# Mutations in a minibinder against an Actinoplanes DUF1918 protein

A lone tryptophan marked the site studied on the DUF1918 domain-containing protein from Actinoplanes. It sat on a strand, in a surface that also held isoleucines, leucines, prolines and charged residues.

Target sequence: MHAYIGDRLVIESLRPDVPTRISVIVGVSRPGGHPPYQVRWTSGGHVTLIIPGPDARLEPLPRAGDKVTQP

Starting sequence of the 77-residue minibinder: QSYYDIILDGFIEMVRKLPKGKVIKIILQPQGPPEEKERNIEKFIKTLKKLAAKLLKRLKKEGLADKVSEISEEVLN

Structure prediction before any mutation:
């Protein structure tokens, strides 16, 4: 997994009554973007260090040069 | 080496880089399909407890333990 600052780390529960947790990468430990990451959680704004599990997914932040807008 | 060894080294580097007096929580999140999680959770939690113990030992050896408020093995359902 390779993350850049600004990417979203999305943790989706398979349980329908558990909300998806979304965080934003605010720190990386290595130049290649390898875990662990420092993230800010969207729900409360808290900052933690995290090992992403196998169900965690990265959603890249759209770069200014890409100018991609999600529908 | 293993995914967890890379993670251990990364945690130490990130804690070392924290500003003086900053304290942070560390989360180890085991995840998988619900059926697989139930069968493998015991093994995964055991692995995470070993990682957490090694991480804490390294933090103490490096003099960084006071920068970490908690190491948590959260299970996300």
């Amino acid at each position: 997994m390779h993350a850049y600052i600004g990417d979203r780390l999305v943790i989706e529960s398979l349980r329908p009554d558990v909300p998806t947790r979304i965080s934003v990468i605010v720190g990386v430990s290595r130049p290649g973007g390898h875990p662990p990451y420092q993230v800010r959680w969207t729900s409360g704004g808290h900052v933690t260090l995290i090992i992403p599990g196998p169900d965690a997914r990265l959603e890249p932040l759209p770069r200014a040069g890409d100018k991609v807008t999600q529908p | 080496q293993s995914y967890y060894d890379i993670i251990l080294d990364g945690f130490i580097e990130m804690v070392r880089k924290l500003p003086k007096g900053k304290v942070i929580k560390i989360i180890l999140q085991p995840q998988g399909p619900p059926e697989e999680k139930e069968r493998n959770i015991e093994k995964f939690i055991k692995t995470l407890k070993k990682l957490a113990a090694k991480l804490l030992k390294r933090l103490k050896k490096e003099g960084l333990a006071d920068k970490v408020s908690e190491i948590s093995e959260e299970v996300l359902n």

Every structure and binding effect described here was predicted by computer, and none was measured. Each mutant was compared with its parent, the best design up to that point.

## M14Y/Q31I

Binder Met14 lay in the first helix and Gln31 in a loop. Their partners were unknown, because the starting design could not be placed reliably on the target. The double mutant scored below the parent. Its placement was also uncertain, leaving no structural explanation.

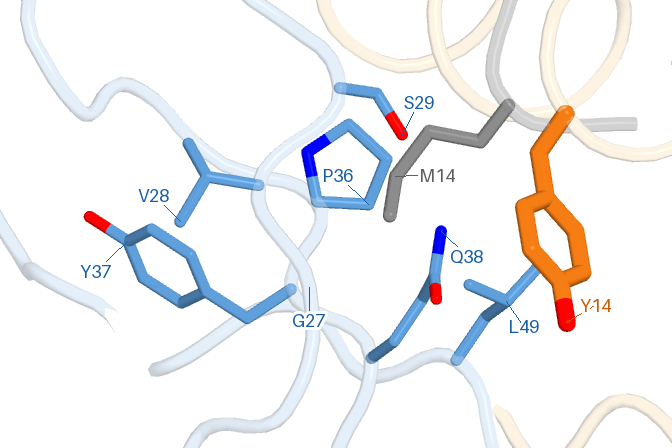
M14Y with target residues including Val28, Pro36, Tyr37 and Leu49, showing the old side chain in gray, the new in orange and the target in blue. Each close-up shows one of several predicted models, with close polar atoms joined by dashes; some don't hold up in repeat predictions, and the text doesn't count them.

## E13I

Isoleucine replaced Glu13, a first-helix binder residue with no assignable contacts. This mutant scored below the parent and still lacked a dependable binding mode, so the cause remained unclear.

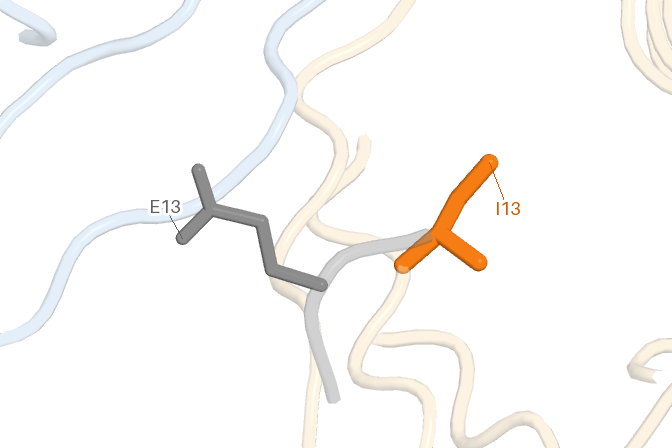
E13I, with the old binder superimposed on the new pose and no target residue near enough to draw.

## K37R/L51N

Binder Lys37, in the second helix, became arginine, and Leu51, in the third, became asparagine. Neither had known partners. The mutant scored far above the starting design and became the parent.

The binder now had a well-defined placement, in which Arg37 formed a salt bridge with target Asp55 and Asn51 made no consistent target contact. The charge pair may have anchored the helix, but neither mutation was tested alone.

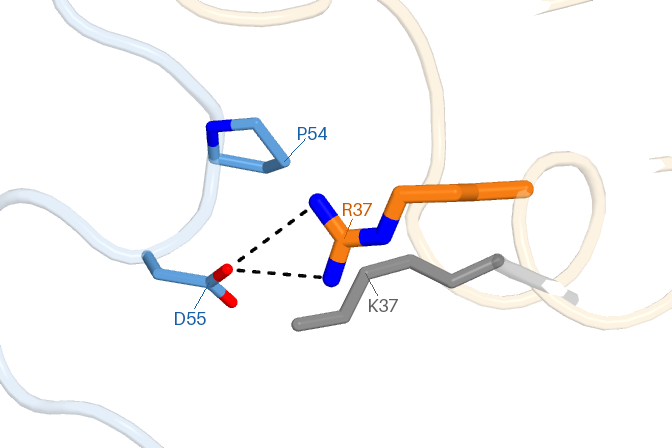
K37R beside target Pro54 and Asp55, with the old binder superimposed on the new pose.

## I7M

From the binder's first helix, Ile7 rested against target Pro35, Pro36 and Ile51. Methionine here scored far below the parent. It kept the same partners, while target Ile51 lost binder Leu28 and gained binder Tyr4. Replacing a branched side chain with a longer, flexible one may have disturbed the neighboring packing.

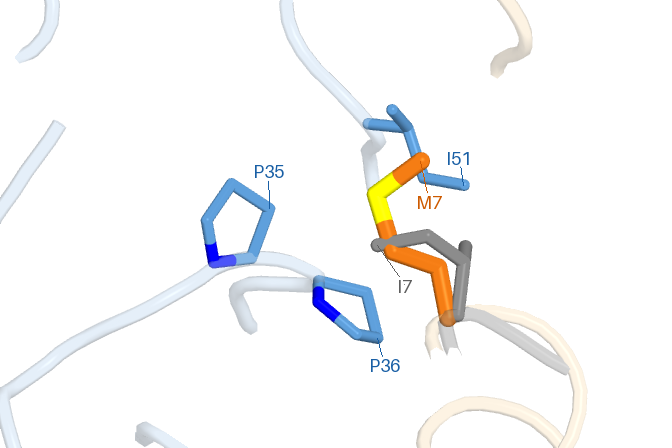
I7M with target Pro35, Pro36 and Ile51.

## G32E

Gly32, in a binder loop, only grazed target Pro54. With glutamate in its place, the design scored far below the parent. Glu32 made no better contact, and although binder Tyr4 and Ile6 gained interactions, binder Ile7, Pro34 and Asn77 lost theirs with target Pro35, Pro54 and Ser13, respectively. The loop may have needed glycine's small size or backbone freedom.

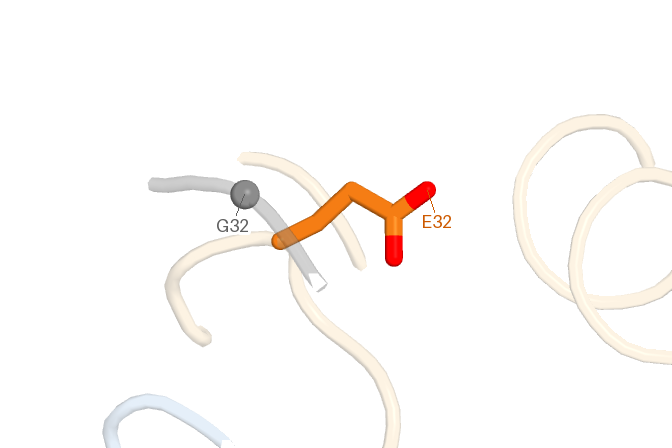
G32E, with no target residue close enough to appear.

## F11M

Binder Phe11, in the first helix, nestled against target Pro36, Leu49, Ile50 and Ile51. The methionine mutant scored about level with the parent and was not kept. Met11 reached all of these except Ile50, suggesting that another sizable nonpolar side chain could do most of the ring's work.

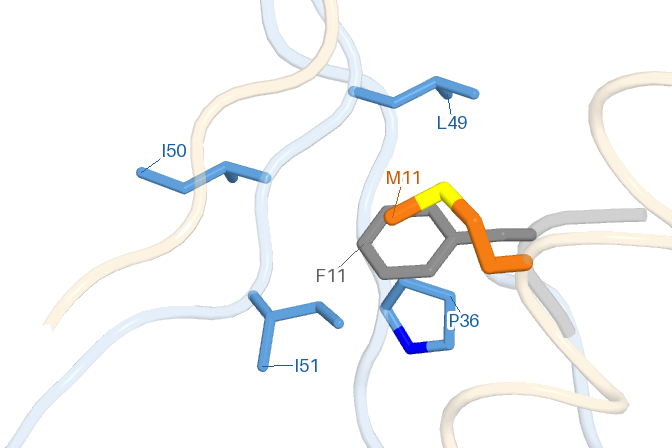
F11M among target Pro36, Leu49, Ile50 and Ile51.

## K25F

Just before the binder's first strand, Lys25 leaned on target Thr48 and shared a backbone hydrogen bond with target Leu49. Phenylalanine scored far below the parent, and the binder could no longer be placed with confidence. A rigid, nonpolar ring may have been hard to accommodate where the two backbones began to pair.

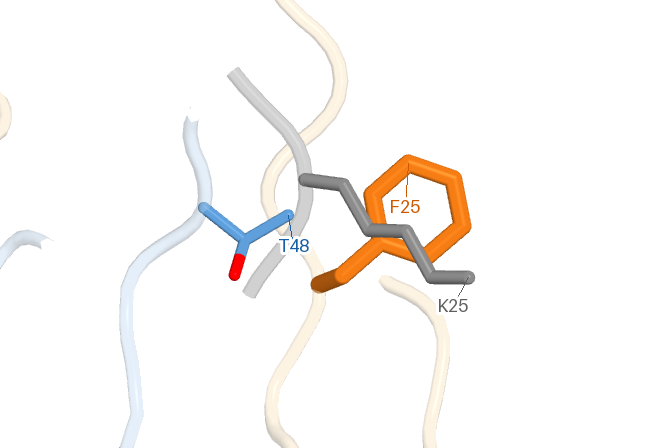
K25F next to target Thr48.

## Q29F

Gln29, on the binder's first strand, contacted target Ile50, Pro52 and Gly53. It paired backbone to backbone with target Ile51 and also hydrogen-bonded to the Gly53 backbone. The phenylalanine mutant scored far below the parent.

The ring lay against target Ile11, Trp41, Ile50 and Pro52, but both hydrogen bonds were gone. New hydrophobic contact apparently could not repay the loss of polar bonding along the strand.

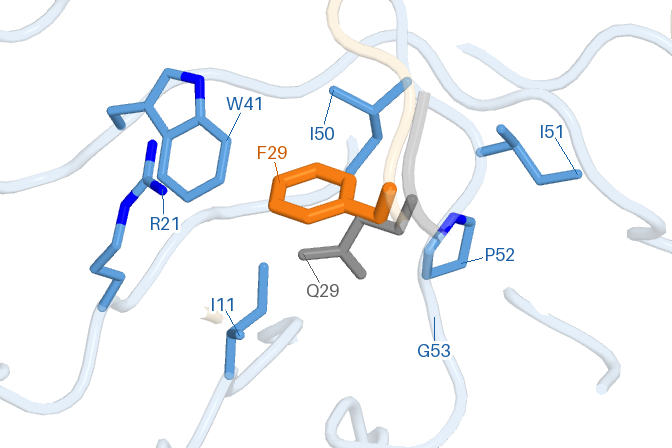
Q29F with target residues including Ile11, Trp41, Ile50, Ile51 and Pro52.

## G32V

Valine was next tried at binder Gly32, the loop residue skimming target Pro54. It scored far below the parent. Val32 hardly engaged the target, while binder Pro34 lost target Pro54 and binder Ile7 lost target Pro35 and Pro36. Poor results with both a charged and a nonpolar replacement pointed to a need for glycine itself.

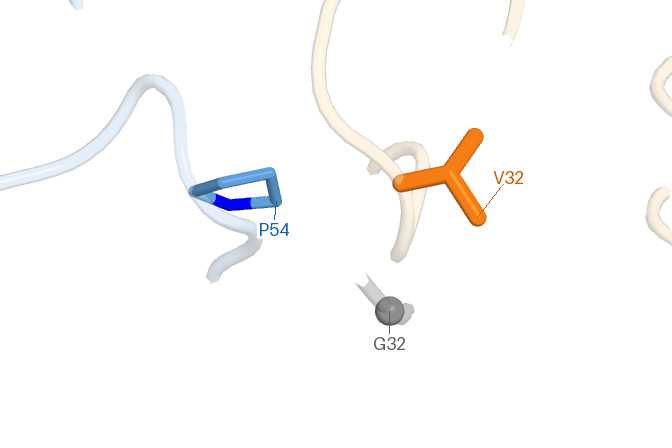
G32V near target Pro54.

## Q29R

Arginine replaced binder Gln29, which had lain along target Ile50 to Gly53 and bonded to the backbones of Ile51 and Gly53. The mutant scored above the parent and succeeded it, carrying K37R/L51N forward.

Arg29 kept the backbone bond to target Ile51, reached Ile11 and formed a salt bridge with Asp55. Binder Pro34 meanwhile traded target Pro54 for Leu14 and Asp55. Unlike phenylalanine, arginine preserved the strand pairing and added a charge pair, which probably outweighed its closeness to the like-charged target Arg21.

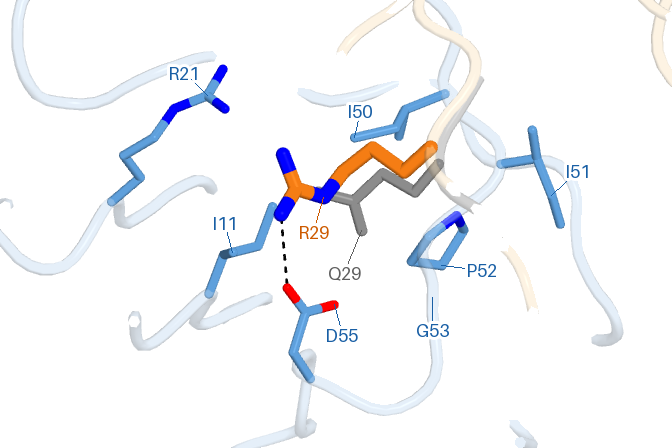
Q29R with target residues including Ile11, Arg21, Ile51 and Asp55.

## F11M in the Arg29 parent

Binder Phe11 still touched target Pro36 and Leu49 to Ile51 when methionine was tried again. The score was essentially unchanged, and phenylalanine stayed. Met11 once more gave up only Ile50, consistent with some tolerance of shape on this hydrophobic patch.

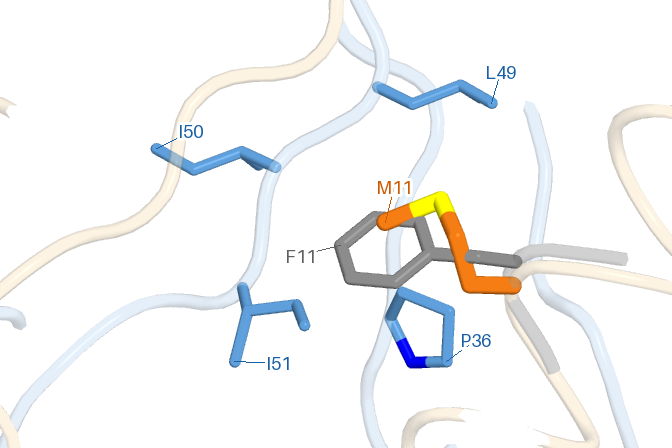
F11M against target Pro36, Leu49, Ile50 and Ile51.

## I26L

Ile26, on the binder's first strand, sat against target Leu49. Its isomer leucine scored far below the parent. That contact survived, but target Ile51 lost binder Leu28 and gained binder Tyr4, as with I7M. Isoleucine branches close to the backbone and suits strands, so it may have held this segment in better shape.

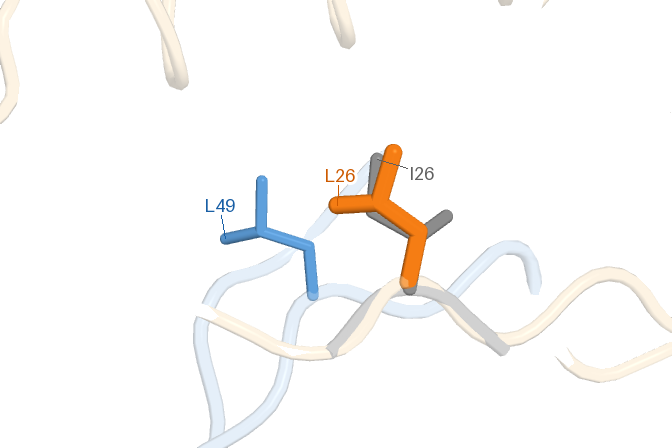
I26L beside target Leu49.

## I6Y/N77R

Binder Ile6, in the first helix, just brushed target Arg30, and the C-terminal Asn77 rested on target Val18. The double mutant scored on a par with the parent, which was retained.

Tyr6 hydrogen-bonded to target Arg30 and lay against both it and His34, while Arg77 came near the positive target Arg21. Added contact and repulsion may have cancelled, or neither may have mattered much.

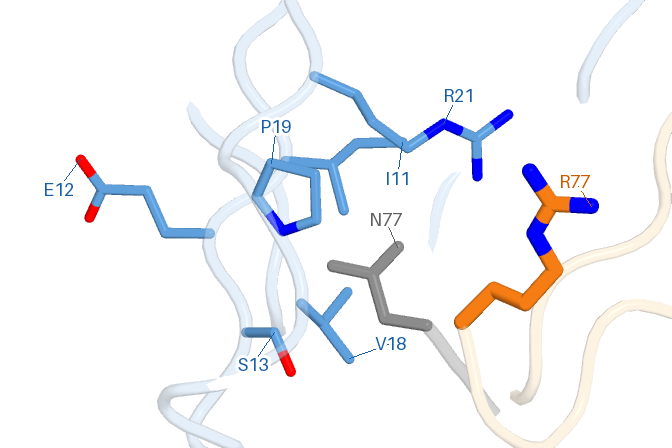
N77R with target residues including Ser13, Val18 and Arg21.

## K17E/R29L

Binder Lys17, in the first helix, had no regular target partner, whereas Arg29 engaged target Ile11, Ile51 and Asp55. Changing them to glutamate and leucine gave a mutant that scored far below the parent and had no reliable placement. Leucine could not form the Asp55 salt bridge, a plausible cause, though the charge reversal at position 17 could also have contributed.

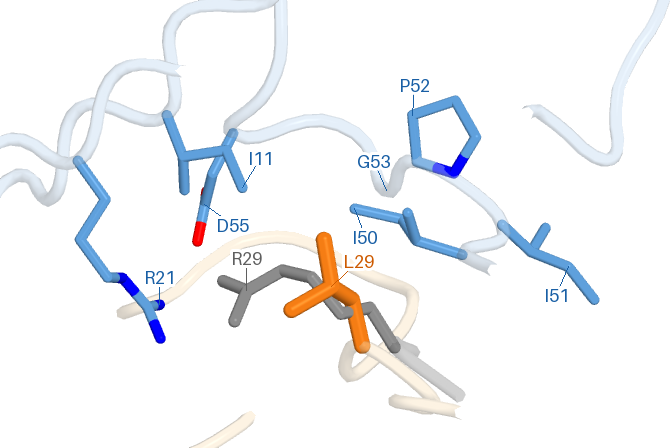
R29L with target residues including Ile11, Arg21, Ile51 and Asp55.

## I6Y/P34Y

Tyrosines replaced binder Ile6, at the fringe of target Arg30, and Pro34, which met target Leu14 and Asp55 from the second helix. The pair scored below the parent.

Tyr6 again bonded to Arg30, and Tyr34 covered target Leu14, Pro54 and Asp55. However, the salt bridges from binder Arg37 to target Asp55 and from binder Glu38 to target Arg15 disappeared. The bulky Tyr34 may have displaced them, although it was not tested separately.

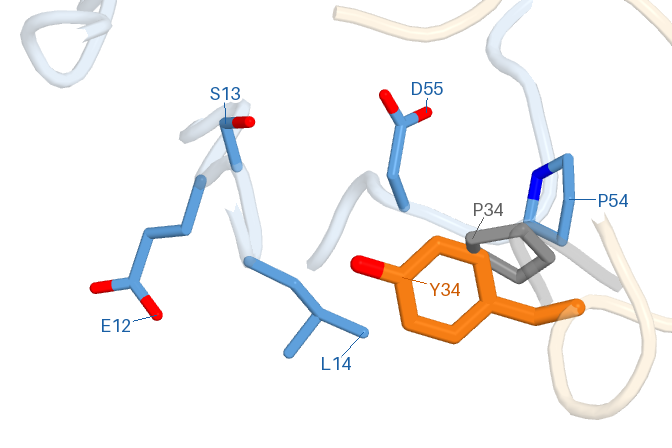
P34Y with target residues including Leu14, Pro54 and Asp55.

## N77T

The binder's last residue, Asn77, touched target Val18. Threonine there scored above the parent and was carried forward. Thr77 made only glancing contact with target Ser13, Val18, Arg21 and Asp55, while binder Pro34 regained target Pro54. A small neutral residue may have suited this charged neighborhood, but the contacts did not clearly explain the gain.

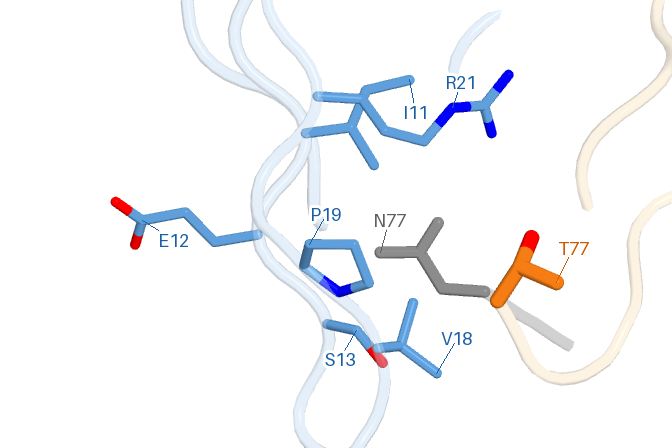
N77T near target Ser13, Val18 and Arg21.

## F11Y/E38I

Binder Phe11 occupied the patch formed by target Pro36 and Leu49 to Ile51, and Glu38, in the second helix, paired with target Arg15. Together, tyrosine and isoleucine scored far below the parent.

Tyr11 left Pro36 and hydrogen-bonded to the backbone of target Ile51, which lost its backbone bonds to binder Ile27 and Arg29. Ile38 touched target Leu14, and the salt bridge was gone. The new hydroxyl may have competed with strand pairing, but its effect could not be separated from that of the lost charge.

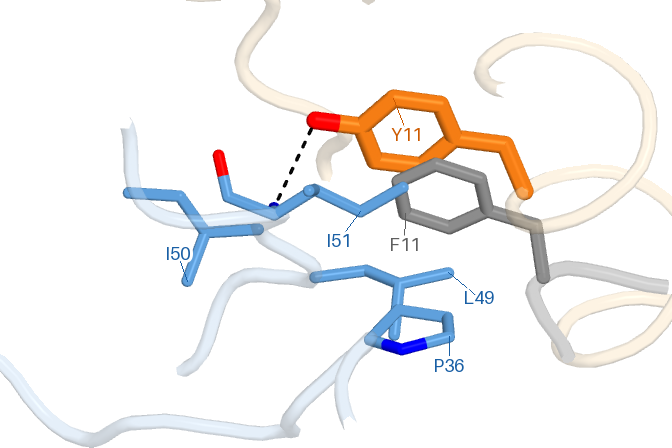
F11Y with target Pro36, Leu49, Ile50 and Ile51.

## The design with Q29R/K37R/L51N/N77T

The best design overall was the N77T mutant, which also carried Q29R/K37R/L51N. It scored far above the starting design, and its interface was predicted with confidence.

Final sequence: QSYYDIILDGFIEMVRKLPKGKVIKIILRPQGPPEERERNIEKFIKTLKKNAAKLLKRLKKEGLADKVSEISEEVLT

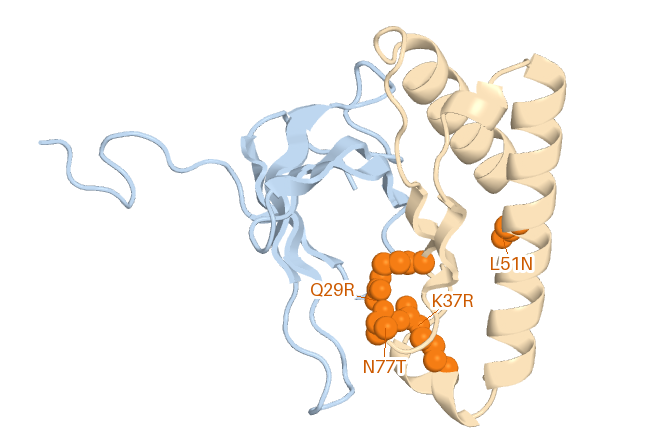
The final complex, with the target in pale blue, the binder in pale orange and the side chains that differ from the start as orange spheres.

## What the target wanted from a binder

The predictions favored a binder strand paired with target Leu49 to Ile51 through the backbones of binder Lys25, Ile27 and Arg29. Nonpolar side chains surrounded this seam: binder Ile24 and Ile26 met target Leu49, Ile27 met target Trp41, and Ile7 and Leu28 met target Ile51. Binder Phe11 and Met14 covered target Pro36 and Leu49, with methionine about equally acceptable at position 11.

Around that core, the favored design offered complementary charges: binder Arg29 and Arg37 for target Asp55, Glu38 for target Arg15, and Glu74 for target Arg21. Glycine was preferred at binder position 32 and threonine at 77.

The predictions argued against replacing binder Ile7 or Ile26 even conservatively, placing phenylalanine at 25 or 29, or adding a side chain at 32. Mutants that gained contacts while giving up strand hydrogen bonds or salt bridges were predicted to fare worse.